User: The target is a 6-phosphogluconate dehydrogenase NADP-binding domain-containing protein from Bordetella.

Target sequence: MDTISIIGLNDTGAHAARQLLACQPDCDITVYDRDPLRGEAFRGQATLAGSPAEALRESRLIVLALSDPHEIDRVLRRYSDGDVTVTLRGKQVLDLCPHAGDWGRQLAHAIRAAGADYRPSTARELPGLIAGAVSARSP

Starting nanobody, numbered sequentially along the chain: QLQLVESGGGLVQAGGSLRLSCTASGSTNNMGWFRQGPGKEREFVAYIFRIDGETYYADSVKGRFTISRDNAKNTLYLQMNSLKSEDTAVYYCAAEIFSGRRSFVWGKGTRVTVSS

Structure prediction before any mutation:
């Protein structure tokens, strides 16, 4: 089945990762956070990515849980509110920490221009959105 | 060769209670309960994380069901209160295994029938 990458393991991201682990037994999960201690909570449950690039490579479905705009730009290699310079072609980005205002709208456009589908979401919505992308469970 | 054996299923009247048990043949990581009703796909019921005991429930059972575990006995429990006819299903215990990817060991299931 598809792997899902969760980038950012703050309270929102960690909760989302646990919800997916609980609700989606057929789903493989990769997690990344700049603080490796946050990833350690998922050892033996998920793949621990060592970099944002690794997390982006692992999965078509990307869950962003980053509230700091500077960290988002670093993950996407985006400079001074410019273009996303990593390729996101064919990916779906679900943003759990969407930003209001012009910065958020510009981020959404930049992600879409890099080839991804972008959707502001909540952790509660994830199982339903991901079920549409992941095949049936095994008894 | 981890094995899971469920018990505690049976026939119960609506509004009643049952407690399901699942005994594992060895140490386990995260564990959960899933169920499959007549003519339905298997669905998530409840899950408990080993490291901190945090729990998560399907919306349809929140407030009525409680998952718990006894690590010393390698046993997982599901306390089911205020049972409804829609809770009729085969209940499966599952234990998470990770060896480069996620997989689960599943029990054979225990049947719960809720009559009106």
């Amino acid at each position: 089945m598809d792997t899902i990458s969760i980038i950012g393991l703050n309270d929102t991201g960690a909760h989302a990762a646990r919800q997916l682990l609980a609700c989606q037994p057929d789903c493989d999960i990769t997690v990344y956070d700049r603080d490796p201690l946050r990833g350690e909570a998922f050892r033996g449950q998920a793949t621990l990515a060592g970099s944002p690039a690794e997390a982006l490579r692992e999965s078509r479905l990307i869950v962003l849980a980053l509230s700091d705009p500077h960290e988002i730009d670093r993950v996407l290699r985006r400079y001074s509110d410019g273009d996303v310079t990593v390729t996101l072609r064919g990916k779906q980005v679900l943003d759990l920490c969407p930003h209001a205002g012009d910065w958020g709208r510009q981020l959404a456009h930049a992600i879409r221009a890099a080839g991804a589908d972008y959707r502001p979401s909540t952790a509660r919505e994830l199982p339903g959105l991901i079920a549409g992308a992941v095949s049936a469970r095994s008894p | 060769q981890l094995q899971l054996v469920e018990s505690g299923g049976g026939l119960v009247q609506a509004g009643g209670s049952l407690r399901l048990s699942c005994t594992a043949s060895g140490s386990t990581n995260n564990m959960g309960w899933f169920r499959q009703g007549p003519g339905k796909e298997r669905e998530f019921v409840a899950y408990i994380f080993r490291i901190d005991g945090e729990t998560y429930y399907a919306d349809s059972v929140k407030g009525r069901f409680t998952i718990s575990r006894d690590n010393a006995k390698n046993t997982l429990y599901l306390q089911m209160n205020s049972l409804k006819s829609e809770d009729t299903a085969v209940y499966y215990c599952a234990a998470e295994i990770f060896s480069g990817r996620r997989s689960f060991v599943w029990g054979k299931g225990t049947r719960v029938t809720v009559s009106s």

Expert: The structures and effects on binding here are a prediction model's presumably reasonable guesses, and none is a measurement.

User: What does Arg101→Ser do in the binder?

Expert: Arg101 forms a salt bridge with the target's Asp28. Predicted binding is about the same after the change, so the starting design remains the reference, the best so far. Ser101 has no lasting contact with the target, while binder Arg42 leaves target Ser138 and Pro139 and pairs with Asp26. The original bridge may be worth little, or the new one may compensate.

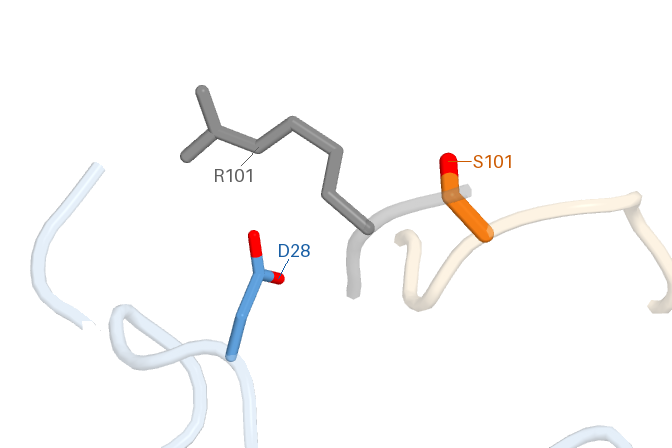
Arg101→Ser beside target Asp28, with the old side chain gray, the new one orange and the target blue. The close-ups each come from a single predicted structure, whose polar contacts are dashed; the description keeps to bonds found in a majority of the models.

User: And Arg101→Tyr?

Expert: This removes the same bridge to Asp28. Again the prediction is essentially unchanged, and the reference stays. Tyr101 only grazes target Gly44, and no replacement bridge appears, which suggests that the pairing with Asp28 is dispensable.

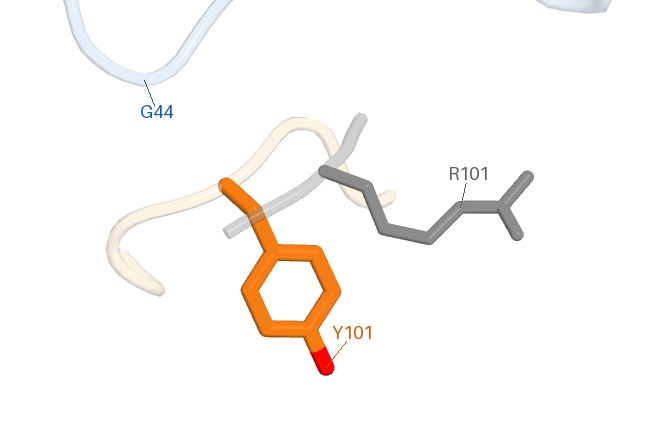
Arg101→Tyr near target Gly44, with the old binder laid onto the new pose.

User: What about Phe49→Trp + Asp52→Ile?

Expert: Phe49 lies against the target's Arg18 and Leu21, and Asp52 forms a salt bridge with that arginine. Predicted binding is much weaker, and the pair is dropped. The binder cannot be placed reliably, so its new contacts are unknown. Isoleucine cannot pair with a charge and tryptophan may crowd the site, but the trial does not separate these effects.

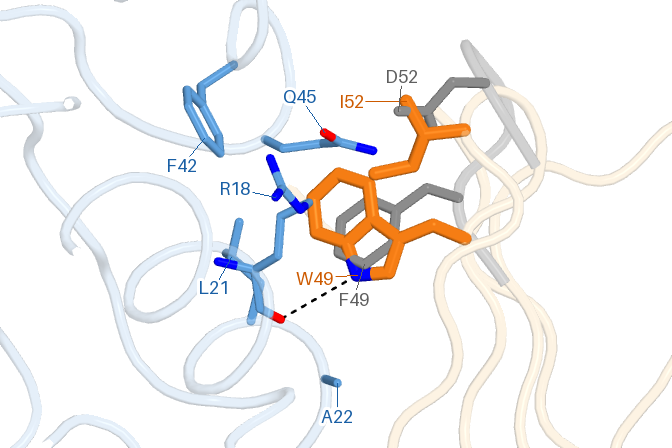
Phe49→Trp + Asp52→Ile with target Arg18, Leu21, Ala22, Phe42 and Gln45.

User: How does Tyr47→Leu + Tyr56→Asn fare?

Expert: Both tyrosines rest on a target helix, Tyr47 at Leu21 and Ala22, and Tyr56 at Gln19 and Ala22. The variant comes out far behind the reference in the prediction. No dependable bound arrangement emerges. Broad rings may cover the helix around the small Ala22 better than shorter side chains do, though either change could be responsible.

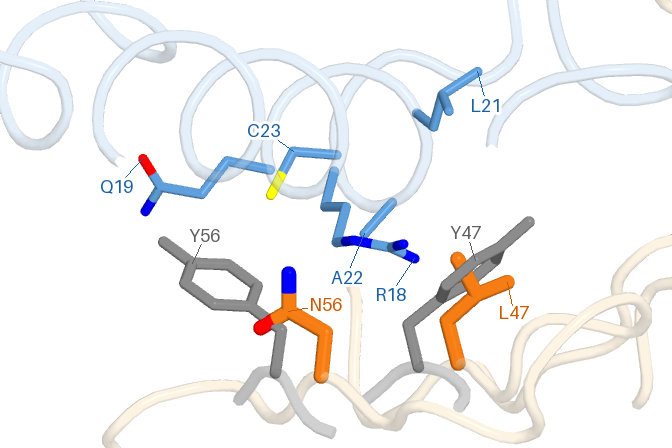
Tyr47→Leu + Tyr56→Asn with target Arg18, Gln19, Leu21, Ala22 and Cys23.

User: What happens with Asp52→Ser + Glu54→Arg?

Expert: Both acidic residues form salt bridges with target Arg18. Replacing them is predicted to weaken binding greatly, so the reference keeps both. The variant's position on the target is uncertain. Removing one negative charge and reversing the other plausibly turns a patch that attracts Arg18 into one that repels it.

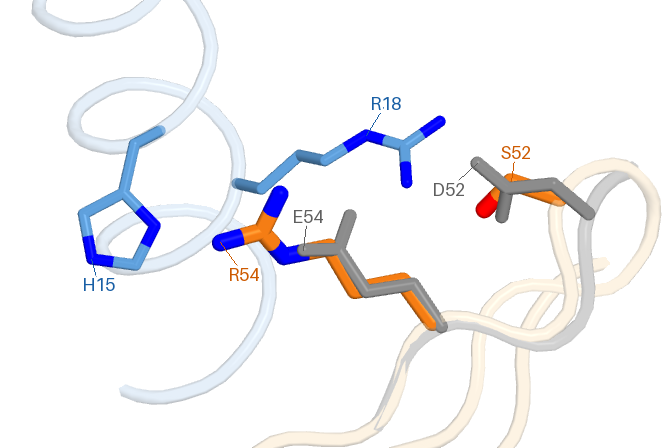
Asp52→Ser + Glu54→Arg near target His15 and Arg18, with the variant laid onto the earlier design's pose.

User: And Phe98→Trp?

Expert: Phe98 sits against the target loop formed by Gly44, Gln45 and Ala46. The modelled interface improves, and this design becomes the reference. Trp98 touches the same residues, while binder Arg42 gains a salt bridge to target Asp26 and loses contact with Ser138. Glycine leaves the loop's backbone accessible, and the larger flat ring probably covers it more fully.

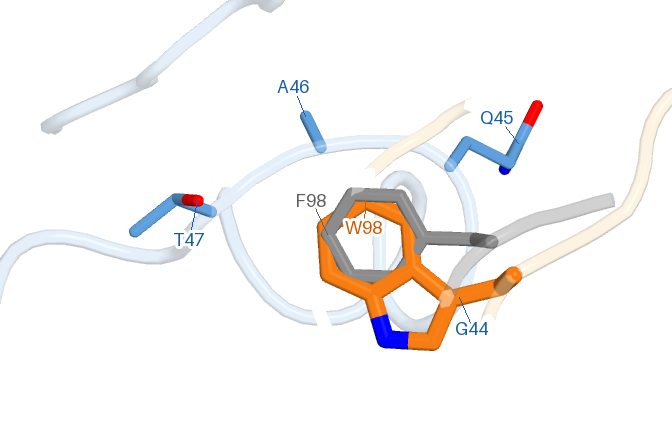
Phe98→Trp with target Gly44, Gln45, Ala46 and Thr47.

User: What does Trp98→Ala do?

Expert: Trp98 spans that loop from Gly44 to Ala46. With alanine, predicted binding is far weaker, so tryptophan stays. Ala98 merely brushes target Gly44, and binder Arg102 loses its hydrogen bond to the backbone of target Cys27. Taken together, alanine, phenylalanine and tryptophan suggest that this position rewards a large packing surface.

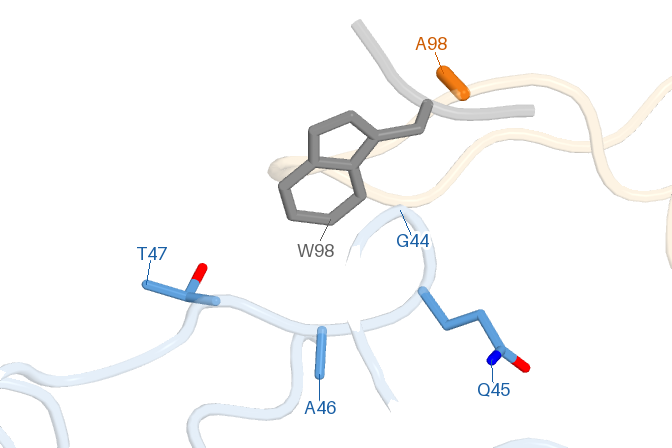
Trp98→Ala with target Gly44, Gln45, Ala46 and Thr47.

User: How about Tyr47→Phe + Arg102→His?

Expert: In the reference, Tyr47 contacts target Ala22. Arg102 lies along target Leu21 and hydrogen-bonds to the backbone of Leu21, Gln24 and Cys27. The modelled interface deteriorates sharply, and neither change is kept. There is no trustworthy placement to inspect. Histidine probably lacks the reach and hydrogen-bond donors to satisfy the backbone carbonyls around the helix end, although losing the tyrosine hydroxyl could also matter.

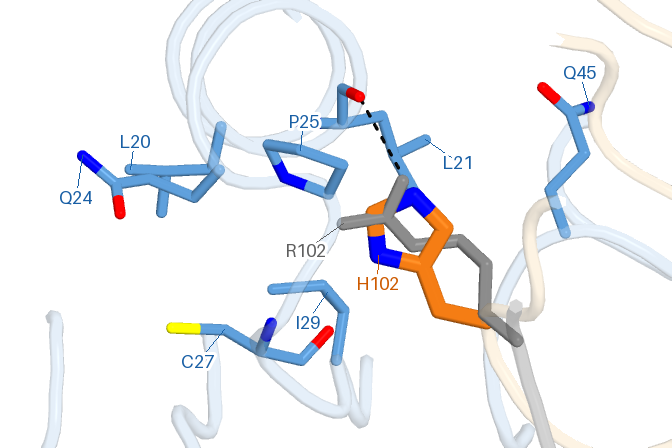
Arg102→His with target residues including Leu21, Gln24, Pro25 and Cys27.

User: What does Glu54→Asp do?

Expert: Glu54 pairs with target Arg18. The variant comes out about level in the prediction, and the reference retains glutamate. Asp54 makes the same salt bridge, while binder Arg42 loses its bridge to target Asp26. Arginine's flexibility may let it meet an acid of either length.

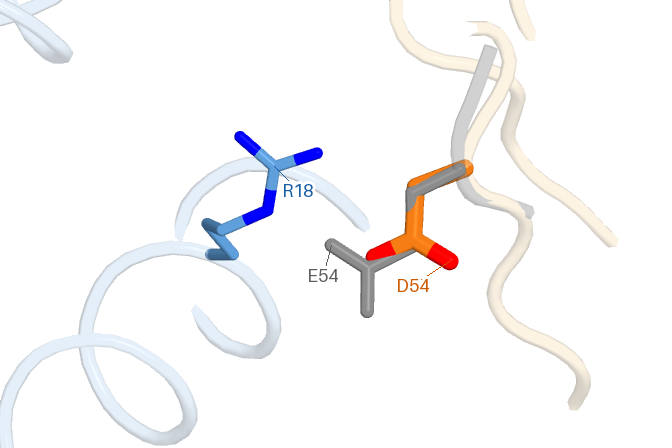
Glu54→Asp beside target Arg18.

User: And Asn29→Gly + Arg102→Ser?

Expert: Asn29 only skims the target's Gly44 and Gln45, whereas Arg102 has its backbone hydrogen bonds and rests against target Leu21. Predicted binding is much weaker, leaving the reference as it is. The binder has no well-defined position. Serine is probably too short to replace arginine, and glycine may also loosen its own loop. Arg102 is the likelier cause, but it is not changed alone here.

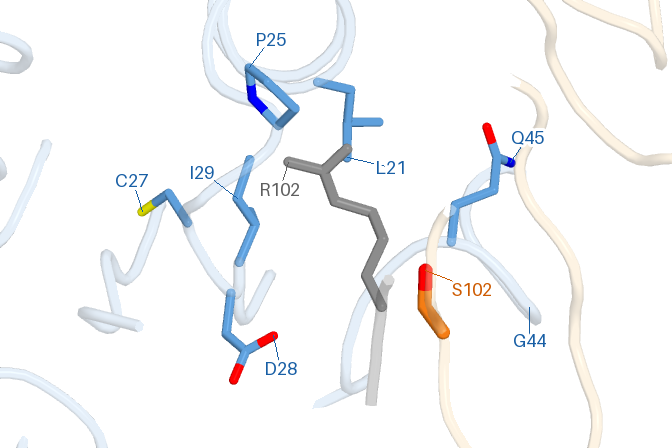
Arg102→Ser near target Leu21, Pro25 and Cys27, with the variant laid onto the earlier design's pose.

User: What comes of Ile51→Asp + Phe104→His?

Expert: Ile51 makes glancing contact with target Arg18, and Phe104 rests on target Pro25. The pair is predicted to strengthen binding, and both changes enter the reference. His104 keeps the proline contact and adds a hydrogen bond to its backbone. Asp51 just brushes target Ala41, and binder Arg102 loses its bond to target Cys27. Histidine's combination of a ring and a polar group may help, as may extra negative charge near Arg18, but neither can be credited alone.

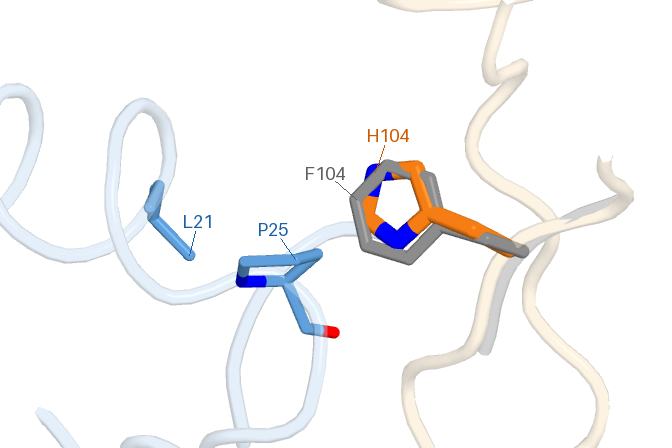
Phe104→His with target Leu21 and Pro25.

User: What about Tyr47→Val + Asp52→Arg?

Expert: Tyr47 touches target Ala22, and Asp52 pairs with target Arg18. This variant falls far behind in the prediction and is set aside. Val47 still reaches Ala22, but Arg52 finds no stable partner. Binder Phe49 gains contact with Ala22, and Arg102 regains its bond to target Cys27. Positive charge facing Arg18 is a likely cost, possibly compounded by losing the ring at position 47.

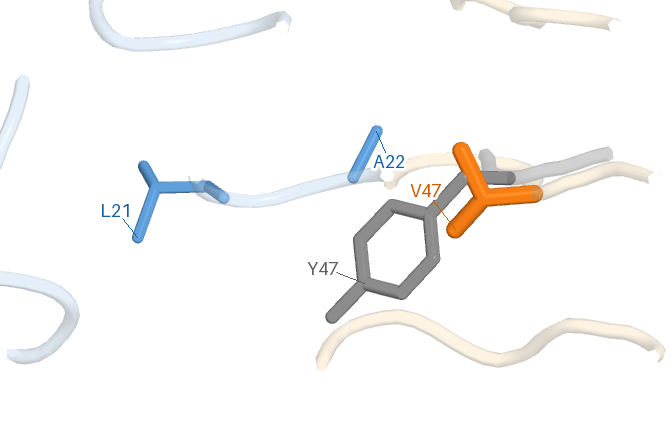
Tyr47→Val with target Leu21 and Ala22.

User: How does Ser99→Asp fare?

Expert: Ser99 has no consistent contact with the target. Predicted binding hardly moves, so the reference keeps serine. Asp99 also finds no partner, which probably explains why the added charge matters so little.

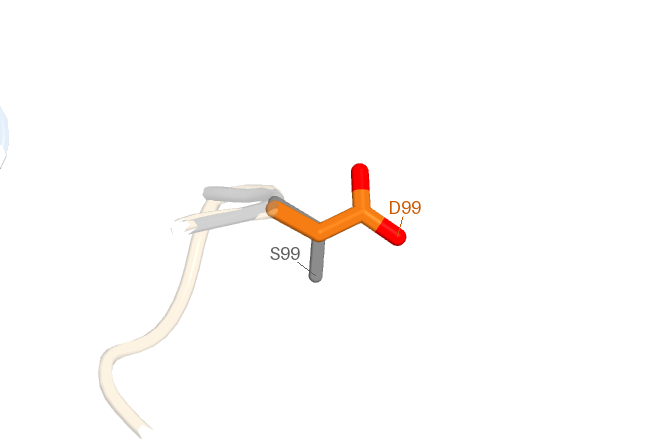
Ser99→Asp, with no target residue close enough to be drawn.

User: And Glu96→Met?

Expert: Glu96 lies against target Gln45. The change comes out ahead in the prediction and joins the reference. Met96 also lies against Gln45, while binder Arg102 gains contact with target Pro25 and recovers its hydrogen bond to the Cys27 backbone. Glutamate has no salt bridge to the target here, so a flexible, uncharged side chain may fill the space without the cost of pulling a charge out of water.

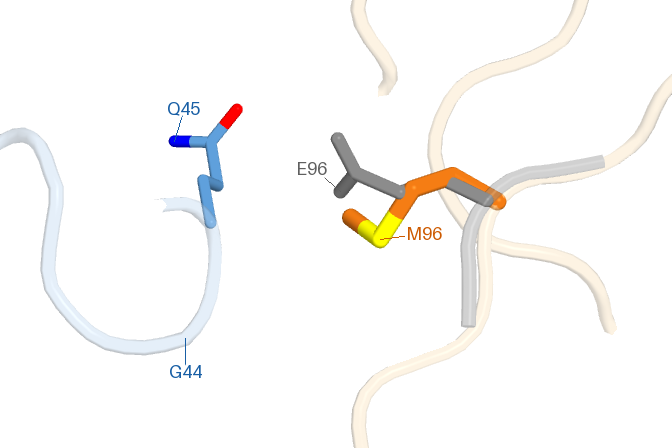
Glu96→Met with target Gly44 and Gln45.

User: What does Arg102→Phe do?

Expert: Arg102 now touches the target's Leu21 and Pro25 and hydrogen-bonds to the backbone of Leu21, Gln24 and Cys27. The modelled interface deteriorates, so arginine stays. Phe102 preserves the packing against Leu21 and Pro25 but makes none of those hydrogen bonds. As this change is made alone, it suggests that arginine's polar tip supplies something that nonpolar bulk cannot.

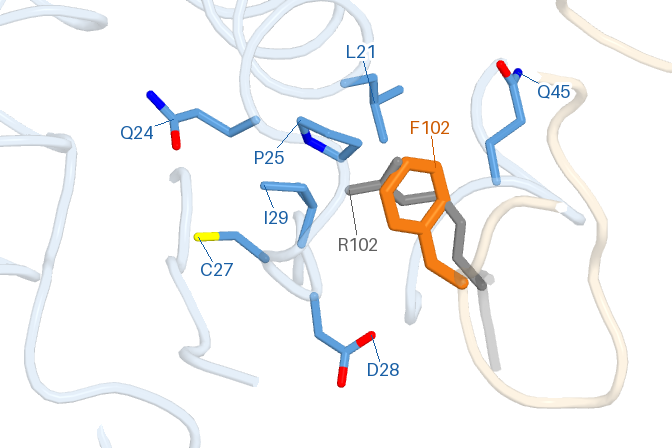
Arg102→Phe with target residues including Leu21, Gln24, Pro25 and Cys27.

User: Which design is best overall?

Expert: The design with Ile51→Asp + Glu96→Met + Phe98→Trp + Phe104→His has much stronger predicted binding than the start, and its interface is modelled with confidence.

Its sequence: QLQLVESGGGLVQAGGSLRLSCTASGSTNNMGWFRQGPGKEREFVAYIFRDDGETYYADSVKGRFTISRDNAKNTLYLQMNSLKSEDTAVYYCAAMIWSGRRSHVWGKGTRVTVSS

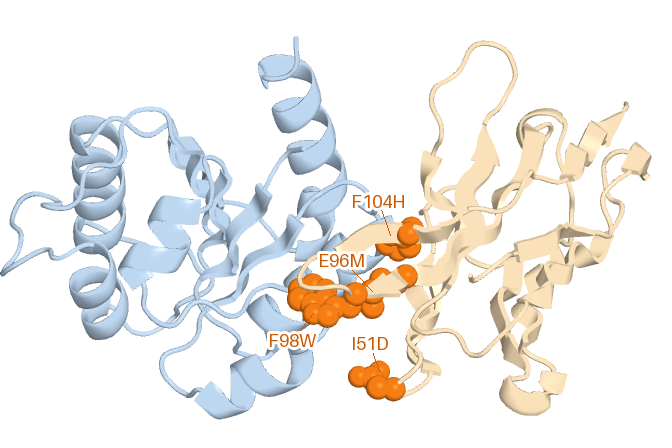
The whole final complex, with the target pale blue, the binder pale orange and side chains that differ from the start as orange spheres.

User: What does this target want from a binder?

Expert: The predictions favor negative charge around target Arg18. Binder Asp51, Asp52 and Glu54 all form salt bridges with it in the final model, and aspartate serves about equally well at 54. Aromatic residues at binder positions 44, 47, 49 and 56 cover the same helix, though their individual contributions are not isolated.

Where that helix ends, the predictions favor arginine at binder position 102 for its hydrogen bonds to the target backbone. Binder Phe34, His104 and Trp106 gather around target Pro25, with histidine adding a hydrogen bond. Against the target loop from Gly44 to Ala46, the preferred side chains are a large tryptophan at 98 and an uncharged methionine at 96.

Binder positions 99 and 101 tolerate the changes tried. The predictions argue against shrinking residue 98, replacing Arg102, or making combined changes that strip acids from around Arg18 or rings from the helix face.